Researcher: The target is a gammaproteobacterial protein annotated as an addiction module antitoxin. The site spans a helix near each end of its chain and the loop before the last helix.

Target sequence: MIVRYSDAFKRQLKRLSRRYRRIRSDVQPLLDQLCDGATPGDRIQVRGHVLYKVRVKNSDATRGKSGGYRIIYYLQTESERLLVAIYSKSDQGDIPHEILLEIIEQDD

Starting nanobody sequence: QVQLQESGGGLVQAGGSLRLSCAASGITISGYHVAWYRQTPGKQRERIAIIVLGGYTLYVDSVKGRFTISRDDAKNTMYLQMNSLIPEDTAVYYCNLLRVDDGVETHFWGRGTQVTVSS

Folding the sequences together gives this model.
């Protein structure tokens, strides 16, 4: 399995890593699952595309309420997974589904 | 009471520039995606630029390279720098705040500002 990273995901990860130092270790188990061909998370179907939303623990968060990261990925081919977006639910709401498609379309 | 107010619109010659501003009151923009839309009579409002929270910016092809969206959360204001204007850019421009929770979209809209580009 090939895991690719959208420009949006890279910028969001960089921004989050300034605040959350353990973000990369928190995300690594998901990356390993995707490399192994697993498709974790909740399915989102938007205009004939299937995306997945995964809830990932934020080990830098000190509260017990729902927070953590949301990671959106896309099954680009049978052998390729595109990481579309990452965000912290404690910082913001979800990304609109139509915007997720635009990120995919504008990704090189 | 949430209010978004656009300013900076007007009449400009083709090739010119305008800078639109949108000041928010009654809401803090830092928790929202920020966008600019435009609308011509008889057509649907179209999103031309958006800053997705996390700092990623998207433009439609017709404005890419000419328009720049920005935000200043400390001033609770968003902006649209419009360069190399063409008559096809003539429209009412609206600022927008967007948040999505559990599939439910929340939008706040400005009143709109007219931009007219003369040939």
């Amino acid at each position: 399995m090939i895991v690719r990273y959208s420009d949006a995901f890279k910028r969001q990860l960089k921004r989050l890593s300034r605040r959350y130092r353990r973000i990369r270790s928190d995300v690594q188990p998901l990356l390993d699952q995707l490399c192994d061909g697993a498709t974790p998370g909740d399915r989102i179907q938007v205009r004939g595309h299937v995306l997945y939303k995964v809830r990932v623990k934020n080990s830098d968060a000190t509260r017990g309420k729902s927070g953590g990261y949301r990671i959106i990925y896309y099954l680009q081919t049978e052998s390729e997974r595109l990481l579309v977006a990452i965000y912290s639910k404690s910082d913001q709401g979800d990304i609109p589904h139509e915007i997720l498609l635009e990120i995919i379309e504008q990704d090189d | 009471q949430v209010q978004l107010q656009e300013s900076g619109g007007g009449l400009v010659q083709a090739g010119g520039s305008l800078r639109l501003s949108c000041a928010a009151s009654g809401i803090t923009i830092s928790g929202y995606h920020v966008a600019w839309y435009r609308q011509t009579p008889g057509k649907q409002r179209e999103r031309i630029a958006i800053i997705v929270l996390g700092g990623y910016t998207l433009y439609v092809d017709s404005v890419k390279g000419r328009f720049t969206i920005s935000r200043d959360d400390a001033k609770n204001t968003m902006y649209l720098q419009m360069n190399s204007l063409i008559p096809e850019d003539t429209a009412v421009y609206y600022c927008n705040l967007l948040r999505v929770d559990d599939g439910v979209e929340t939008h706040f809209w400005g009143r709109g500002t007219q931009v007219t580009v003369s040939s």

Modeller: Every structure and change in binding here is computed, with nothing measured. Numbering is sequential along each chain, without an antibody scheme. Each mutant is compared with the template, the best design so far, from which it is made.

Researcher: What happens with L58M in CDR2 and R99G in CDR3?

Modeller: The modelled interaction gets weaker. In the template, binder Leu58 grazes the target's C-terminal helix, and binder Arg99 grazes target Gln92 and Gly93. The mutant has no reliably predicted placement, so contacts cannot show which mutation is responsible.

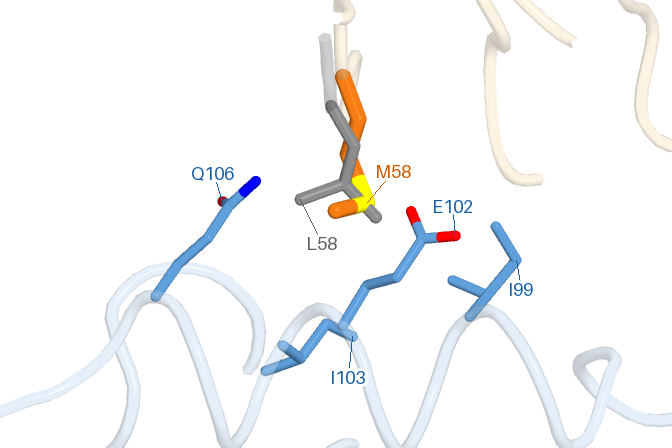
L58M beside target Ile99, Glu102, Ile103 and Gln106, with the old side chain gray, the new one orange and target residues blue. Each close-up shows one of several predicted models, with close polar atoms joined by dashes; a bond that most other predictions lack is treated as absent in the text.

Researcher: What about V52L in CDR2?

Modeller: This strengthens the modelled interaction and becomes the template. Valine rests against target Ile95, while leucine keeps that contact and also reaches target Ile99. The longer side chain probably covers more of this hydrophobic patch.

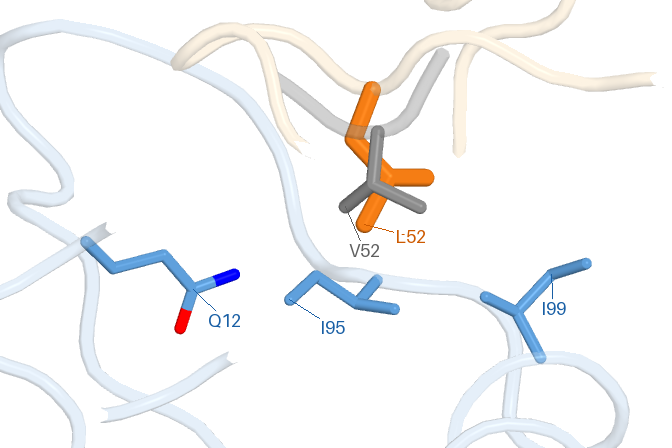
V52L with target Gln12, Ile95 and Ile99.

Researcher: And G54S, further along CDR2?

Modeller: The modelled interaction is about the same, so the template stays. Glycine only brushes target Arg15 and Gln92. Serine settles against target Gln12, and binder Leu58 gains packing with target Glu102, but these contacts bring no evident benefit.

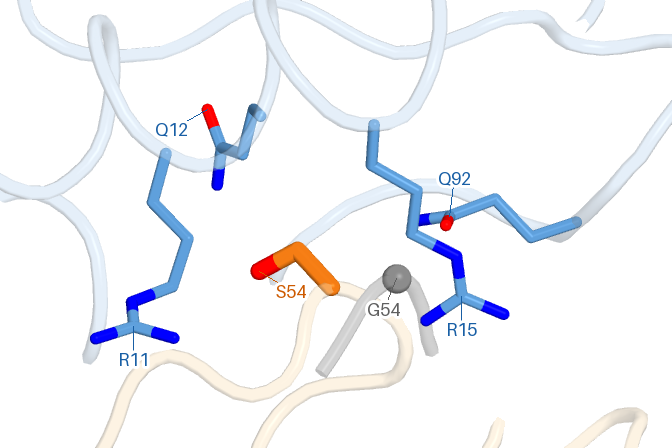
G54S with target Arg11, Gln12, Arg15 and Gln92.

Researcher: How do H33F and V34A in CDR1 fare together?

Modeller: The modelled interaction gets stronger, and both are carried forward. Histidine hydrogen-bonds to the backbone of target Asp94 and touches Pro96. Phenylalanine gives up that bond but spreads across target Gln92, Asp94, Ile95 and Pro96. Binder Leu52, Leu58 and Arg99 gain packing, while binder Leu98 leaves target Pro96. Position 34 has no lasting target contact either way, but it could act indirectly, so neither mutation earns sole credit.

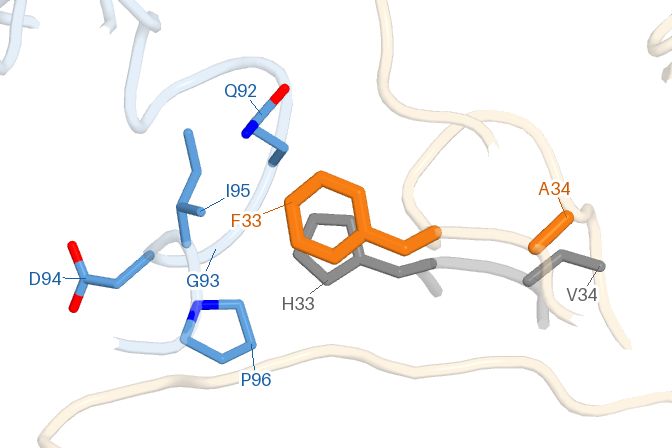
H33F and V34A with the target loop from Gln92 to Pro96.

Researcher: What does R99Y do in CDR3?

Modeller: It leaves the modelled interaction essentially unchanged and is not kept. Arginine now lies against target Gln92 and Gly93, whereas tyrosine holds only Gly93. Binder Asp102 gains a backbone hydrogen bond to target Asp94, but binder Asp101 brings a like charge near that same residue, so gains and losses may cancel.

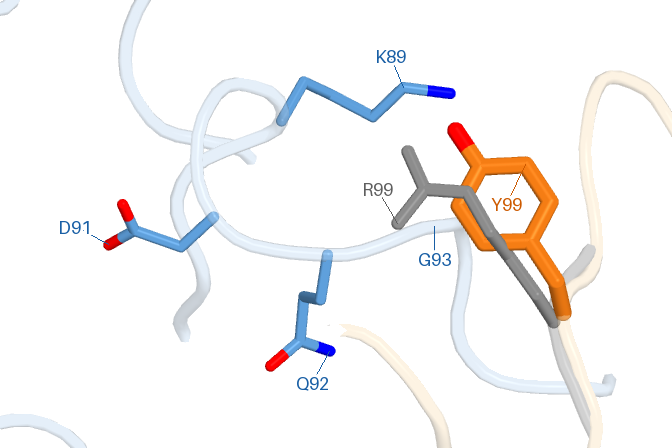
R99Y with target Lys89, Asp91, Gln92 and Gly93.

Researcher: And the CDR2 pair L58F and Y59I?

Modeller: The modelled interaction becomes much weaker. Phenylalanine meets the same target residues as leucine: Ile99, Glu102, Ile103 and Gln106. Isoleucine loses tyrosine's faint touch on target Gln106. Binder Leu52 and Tyr56 both leave target Ile103, although Tyr56 gains a hydrogen bond to target Gln106. The bulkier ring at 58 may displace its neighbours, but Y59I could also contribute.

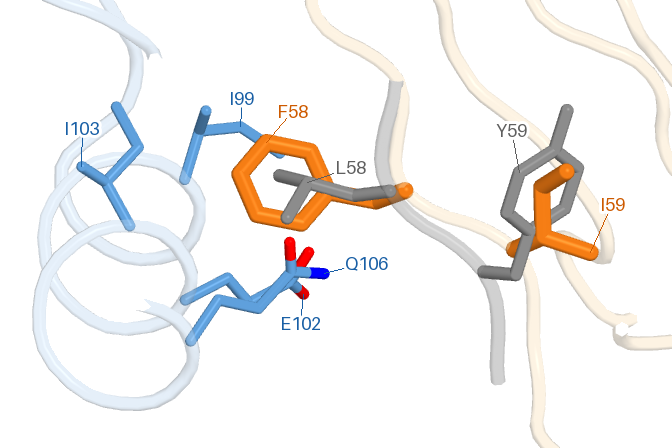
L58F and Y59I with target Ile99, Glu102, Ile103 and Gln106.

Researcher: What about adding acidic side chains with G54E and R99E?

Modeller: Together they weaken the modelled interaction. Binder Glu54 packs and forms hydrogen bonds with target Gln12 and Arg15, where glycine makes little contact. However, binder Glu99 loses arginine's hold on target Gln92 and Gly93, and binder Phe33 and Leu52 shed some packing. The target loop, which carries Asp91 and Asp94, may repel a glutamate at 99.

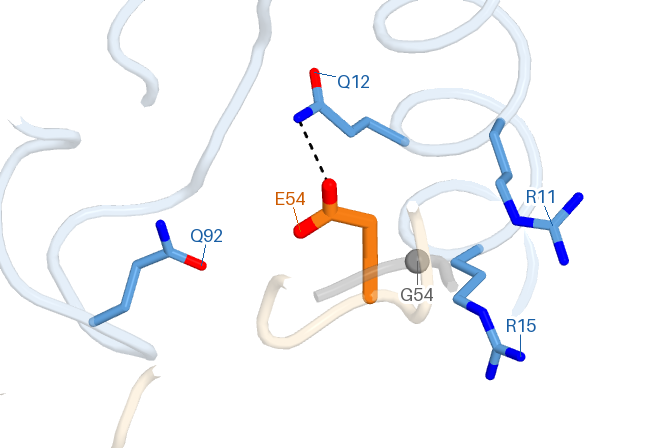
G54E with target Arg11, Gln12, Arg15 and Gln92.

Researcher: And R99L on its own?

Modeller: The modelled interaction gets weaker. Leucine merely skims target Gly93, where arginine packs against both Gln92 and Gly93. Since tyrosine is tolerated, reaching the loop seems to matter more than carrying a positive charge.

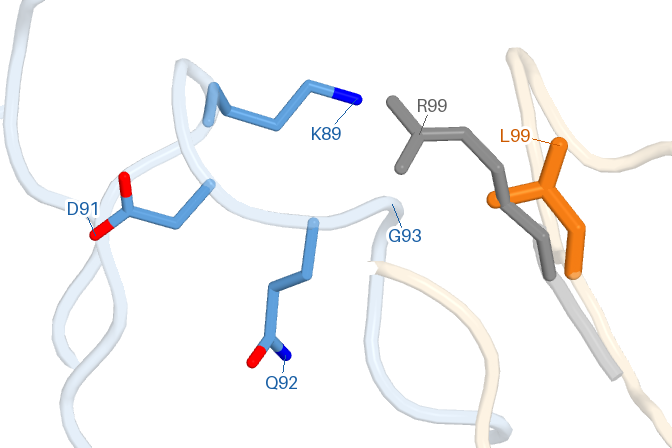
R99L with target Lys89, Asp91, Gln92 and Gly93.

Researcher: What does G54S do on the current template?

Modeller: Here the modelled interaction gets stronger, and serine is kept. Glycine hardly reaches the target's N-terminal helix, but serine packs against its Arg11 and Gln12 and makes a backbone hydrogen bond to Arg11. That apparently outweighs binder Leu52 leaving target Ile99 and Ile103, and binder Asp101 losing a salt bridge to target Lys89. The same mutation is neutral before the CDR1 changes, so its value depends on its surroundings.

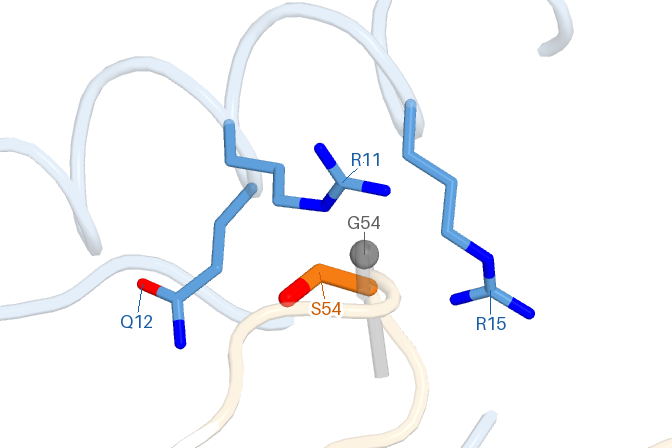
G54S with target Arg11, Gln12 and Arg15.

Researcher: How about F33L in CDR1 with T57A in CDR2?

Modeller: The result is a stronger modelled interaction, and both enter the template. Leucine keeps only target Pro96 from phenylalanine's broad footprint on the loop. Neither threonine nor alanine at binder position 57 touches the target consistently. The contacts do not explain this gain.

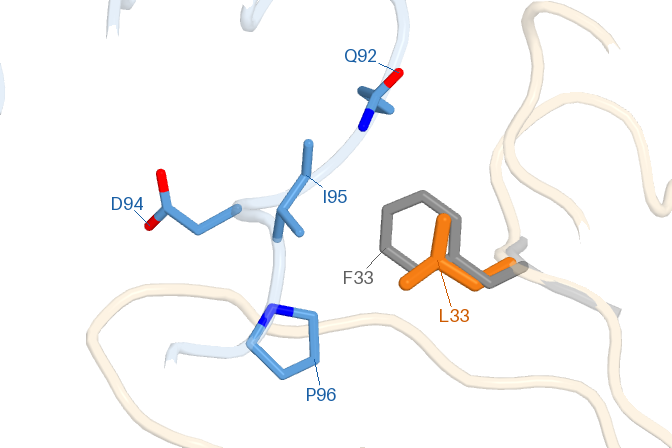
F33L with target Gln92, Asp94, Ile95 and Pro96.

Researcher: What comes of V100A in CDR3?

Modeller: The modelled interaction holds steady, and valine stays. Both residues pack against target Asp94 and Pro96 and share a backbone-to-backbone hydrogen bond with Asp94, which needs no particular side chain. Binder Asp101 also regains its salt bridge to target Lys89.

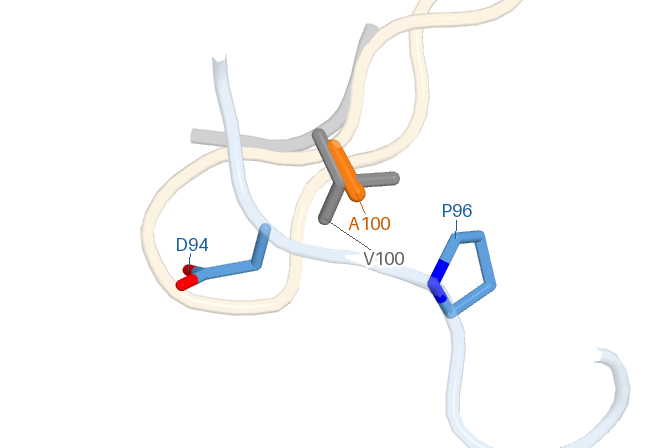
V100A with target Asp94 and Pro96.

Researcher: And L33V combined with Y59S?

Modeller: That pair makes the modelled interaction weaker. Leucine rests on target Pro96, but the shorter valine only grazes Pro96 and Ile99. Serine loses tyrosine's backbone hydrogen bond to target Gln106, and binder Leu58 leaves target Ile103. New contacts, including a hydrogen bond from binder Lys64 to target Gln106, apparently fail to compensate. Either smaller side chain could be responsible.

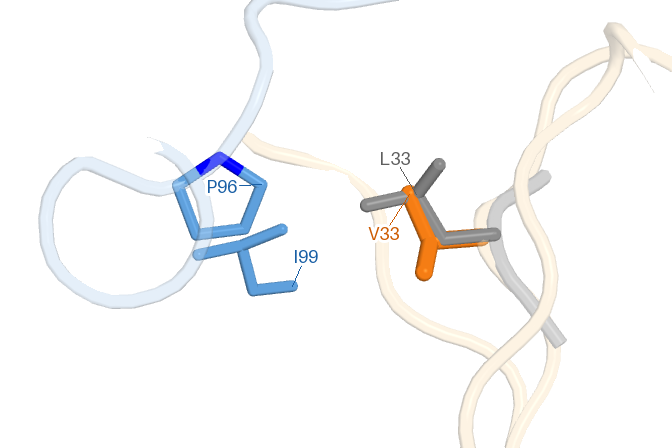
L33V with target Pro96 and Ile99.

Researcher: What about V100T, which is similar in shape but more polar?

Modeller: There is no real change in the modelled interaction, and the template stands. Threonine preserves the backbone bond to target Asp94 but loses valine's packing, and binder Leu33 slips off target Pro96. This suggests that side-chain packing at binder position 100 is secondary.

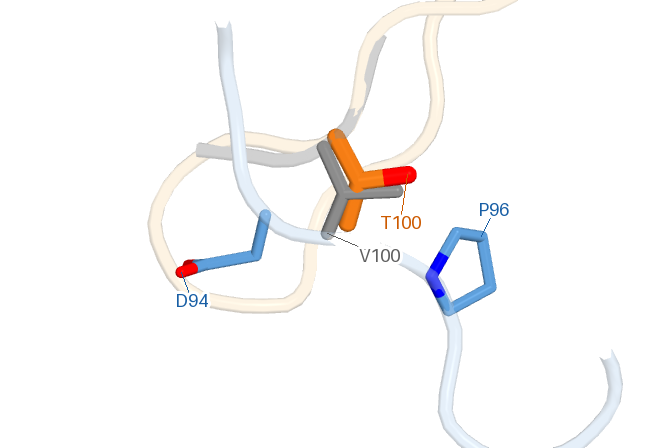
V100T with target Asp94 and Pro96.

Researcher: How does the mutant with S30K in CDR1 and L53F in CDR2 compare?

Modeller: Its modelled interaction is weaker. Lysine loses serine's light contact with target Asp91. Phenylalanine retains leucine's backbone hydrogen bond to target Arg15 and its packing with Gln92, and adds packing against Arg15. With so little lost, the contacts offer no clear cause.

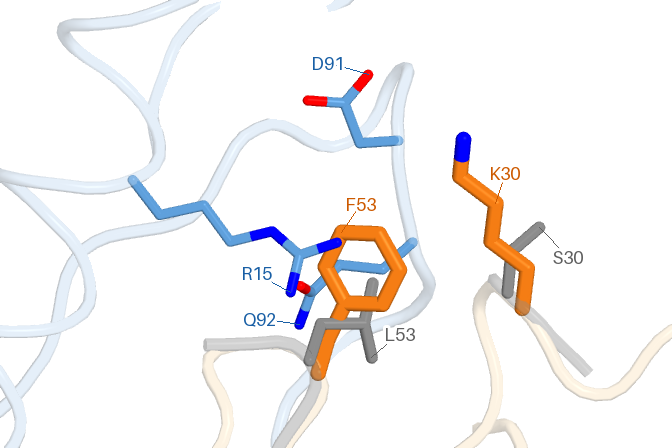
L53F and S30K with target Arg15, Asp91 and Gln92.

Researcher: And L53F paired with G55V?

Modeller: The modelled interaction weakens. Binder Phe53 adds target Gln12, Tyr87 and Ile95 to its contacts, and binder Val55 lies against target Arg11, Gln12 and Arg15, where glycine only brushes Arg11. Meanwhile, binder Ser54 loses its hydrogen bond and packing on that helix. The added bulk on either side may push the serine out of place.

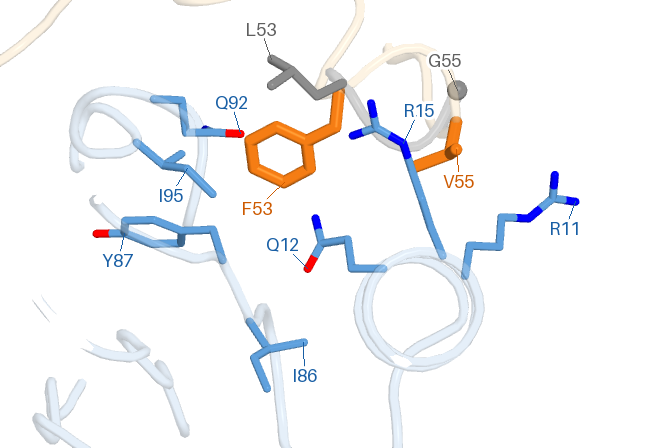
L53F and G55V with target Arg11, Gln12, Arg15, Ile86, Tyr87, Gln92 and Ile95.

Researcher: What is the effect of Y56N in CDR2?

Modeller: It gives a weaker modelled interaction. Tyrosine lies across target Asp7, Ala8 and Arg11, while asparagine no longer reaches Asp7. Binder Leu52 regains target Ile103, but the small amide probably cannot replace the ring's broad surface against the N-terminal helix.

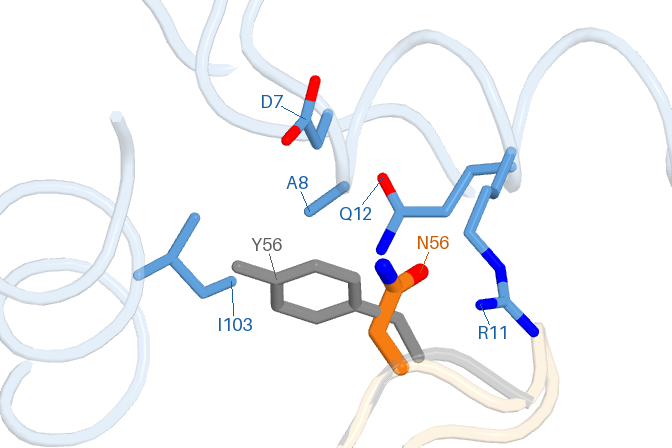
Y56N with target Asp7, Ala8, Arg11, Gln12 and Ile103.

Researcher: What about G31S in CDR1 together with R99L?

Modeller: The modelled interaction stays about level, and neither is kept. Glycine only skirts the target loop, whereas serine hydrogen-bonds to the backbone of its Asp91. Leucine again gives up arginine's packing for a faint touch on target Gly93. The new bond may offset that loss, though the template also differs from the one used for R99L alone.

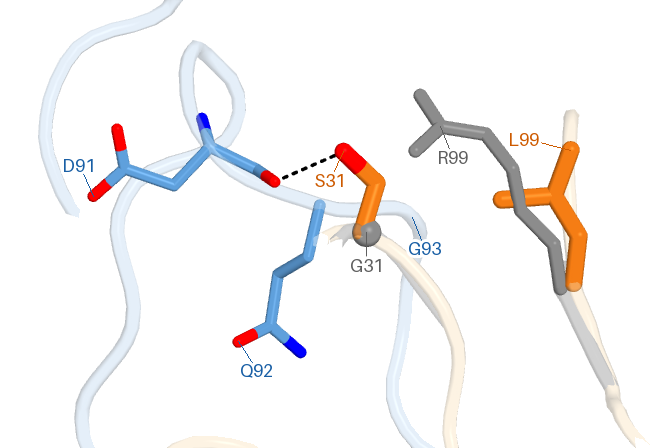
G31S and R99L with target Asp91, Gln92 and Gly93.

Researcher: And L58F with V100E?

Modeller: The modelled interaction gets far weaker. Phenylalanine adds target Ile99 to leucine's contacts, but binder Tyr59 loses its backbone bond to target Gln106. Glutamate keeps the backbone bond to target Asp94, yet loses valine's packing and puts a negative charge by an acidic loop. Binder Glu105 also approaches target Glu98. Crowding and charge repulsion are both plausible, and this mutant cannot separate them.

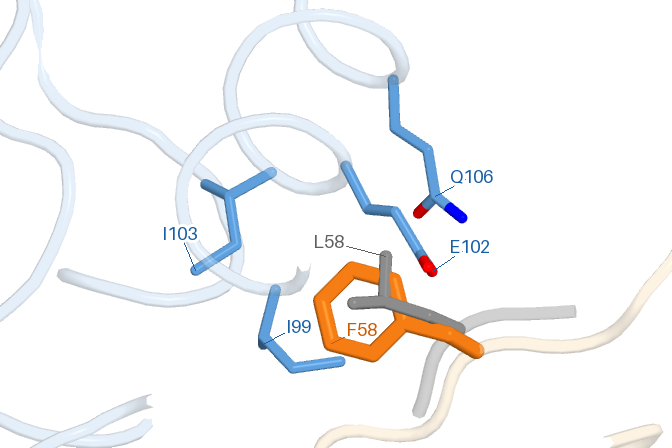
L58F with target Ile99, Glu102, Ile103 and Gln106.

Researcher: Which design is best overall?

Modeller: The template carrying H33L, V34A, V52L, G54S and T57A. Its modelled interaction is far stronger than the starting nanobody's, and its interface is predicted with confidence.

Final sequence: QVQLQESGGGLVQAGGSLRLSCAASGITISGYLAAWYRQTPGKQRERIAIILLSGYALYVDSVKGRFTISRDDAKNTMYLQMNSLIPEDTAVYYCNLLRVDDGVETHFWGRGTQVTVSS

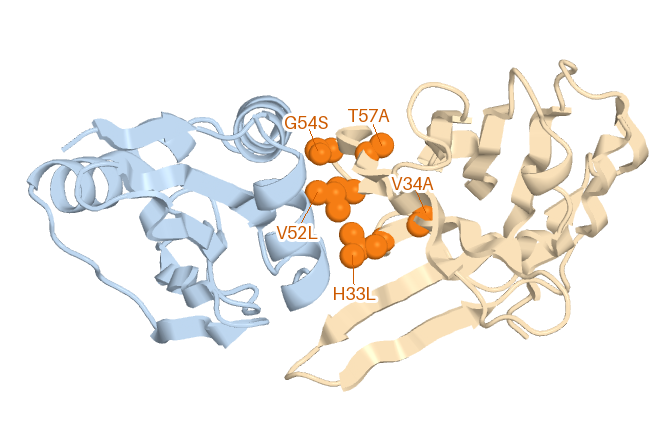
The final complex, with the target pale blue, the binder pale orange and side chains that differ from the start as orange spheres.

Researcher: So what does this target want from a binder?

Modeller: The predictions favor a CDR2 that spans both helices. Against the N-terminal helix, they prefer a small polar serine at 54 beside target Arg11 and Gln12, and tyrosine's ring at 56 over target Asp7 and Ala8. Along the C-terminal helix, binder Ile50 and Leu58 supply aliphatic packing, binder Tyr59 makes a backbone bond to target Gln106, and framework Arg47 pairs with target Glu102. Leucine is favored over valine at 52, although its packing does not persist in the final complex.

At the target loop, they favor binder Leu33 against Pro96, a long side chain such as arginine at 99 reaching Gly93, and a small neutral residue at 100 whose backbone bonds to Asp94.

They disfavor Y56N and, on its own, R99L. Extra bulk at binder positions 53, 55 and 58, replacing Tyr59, and acidic side chains at 99 or 100 also look best avoided, though that evidence comes only from paired mutations.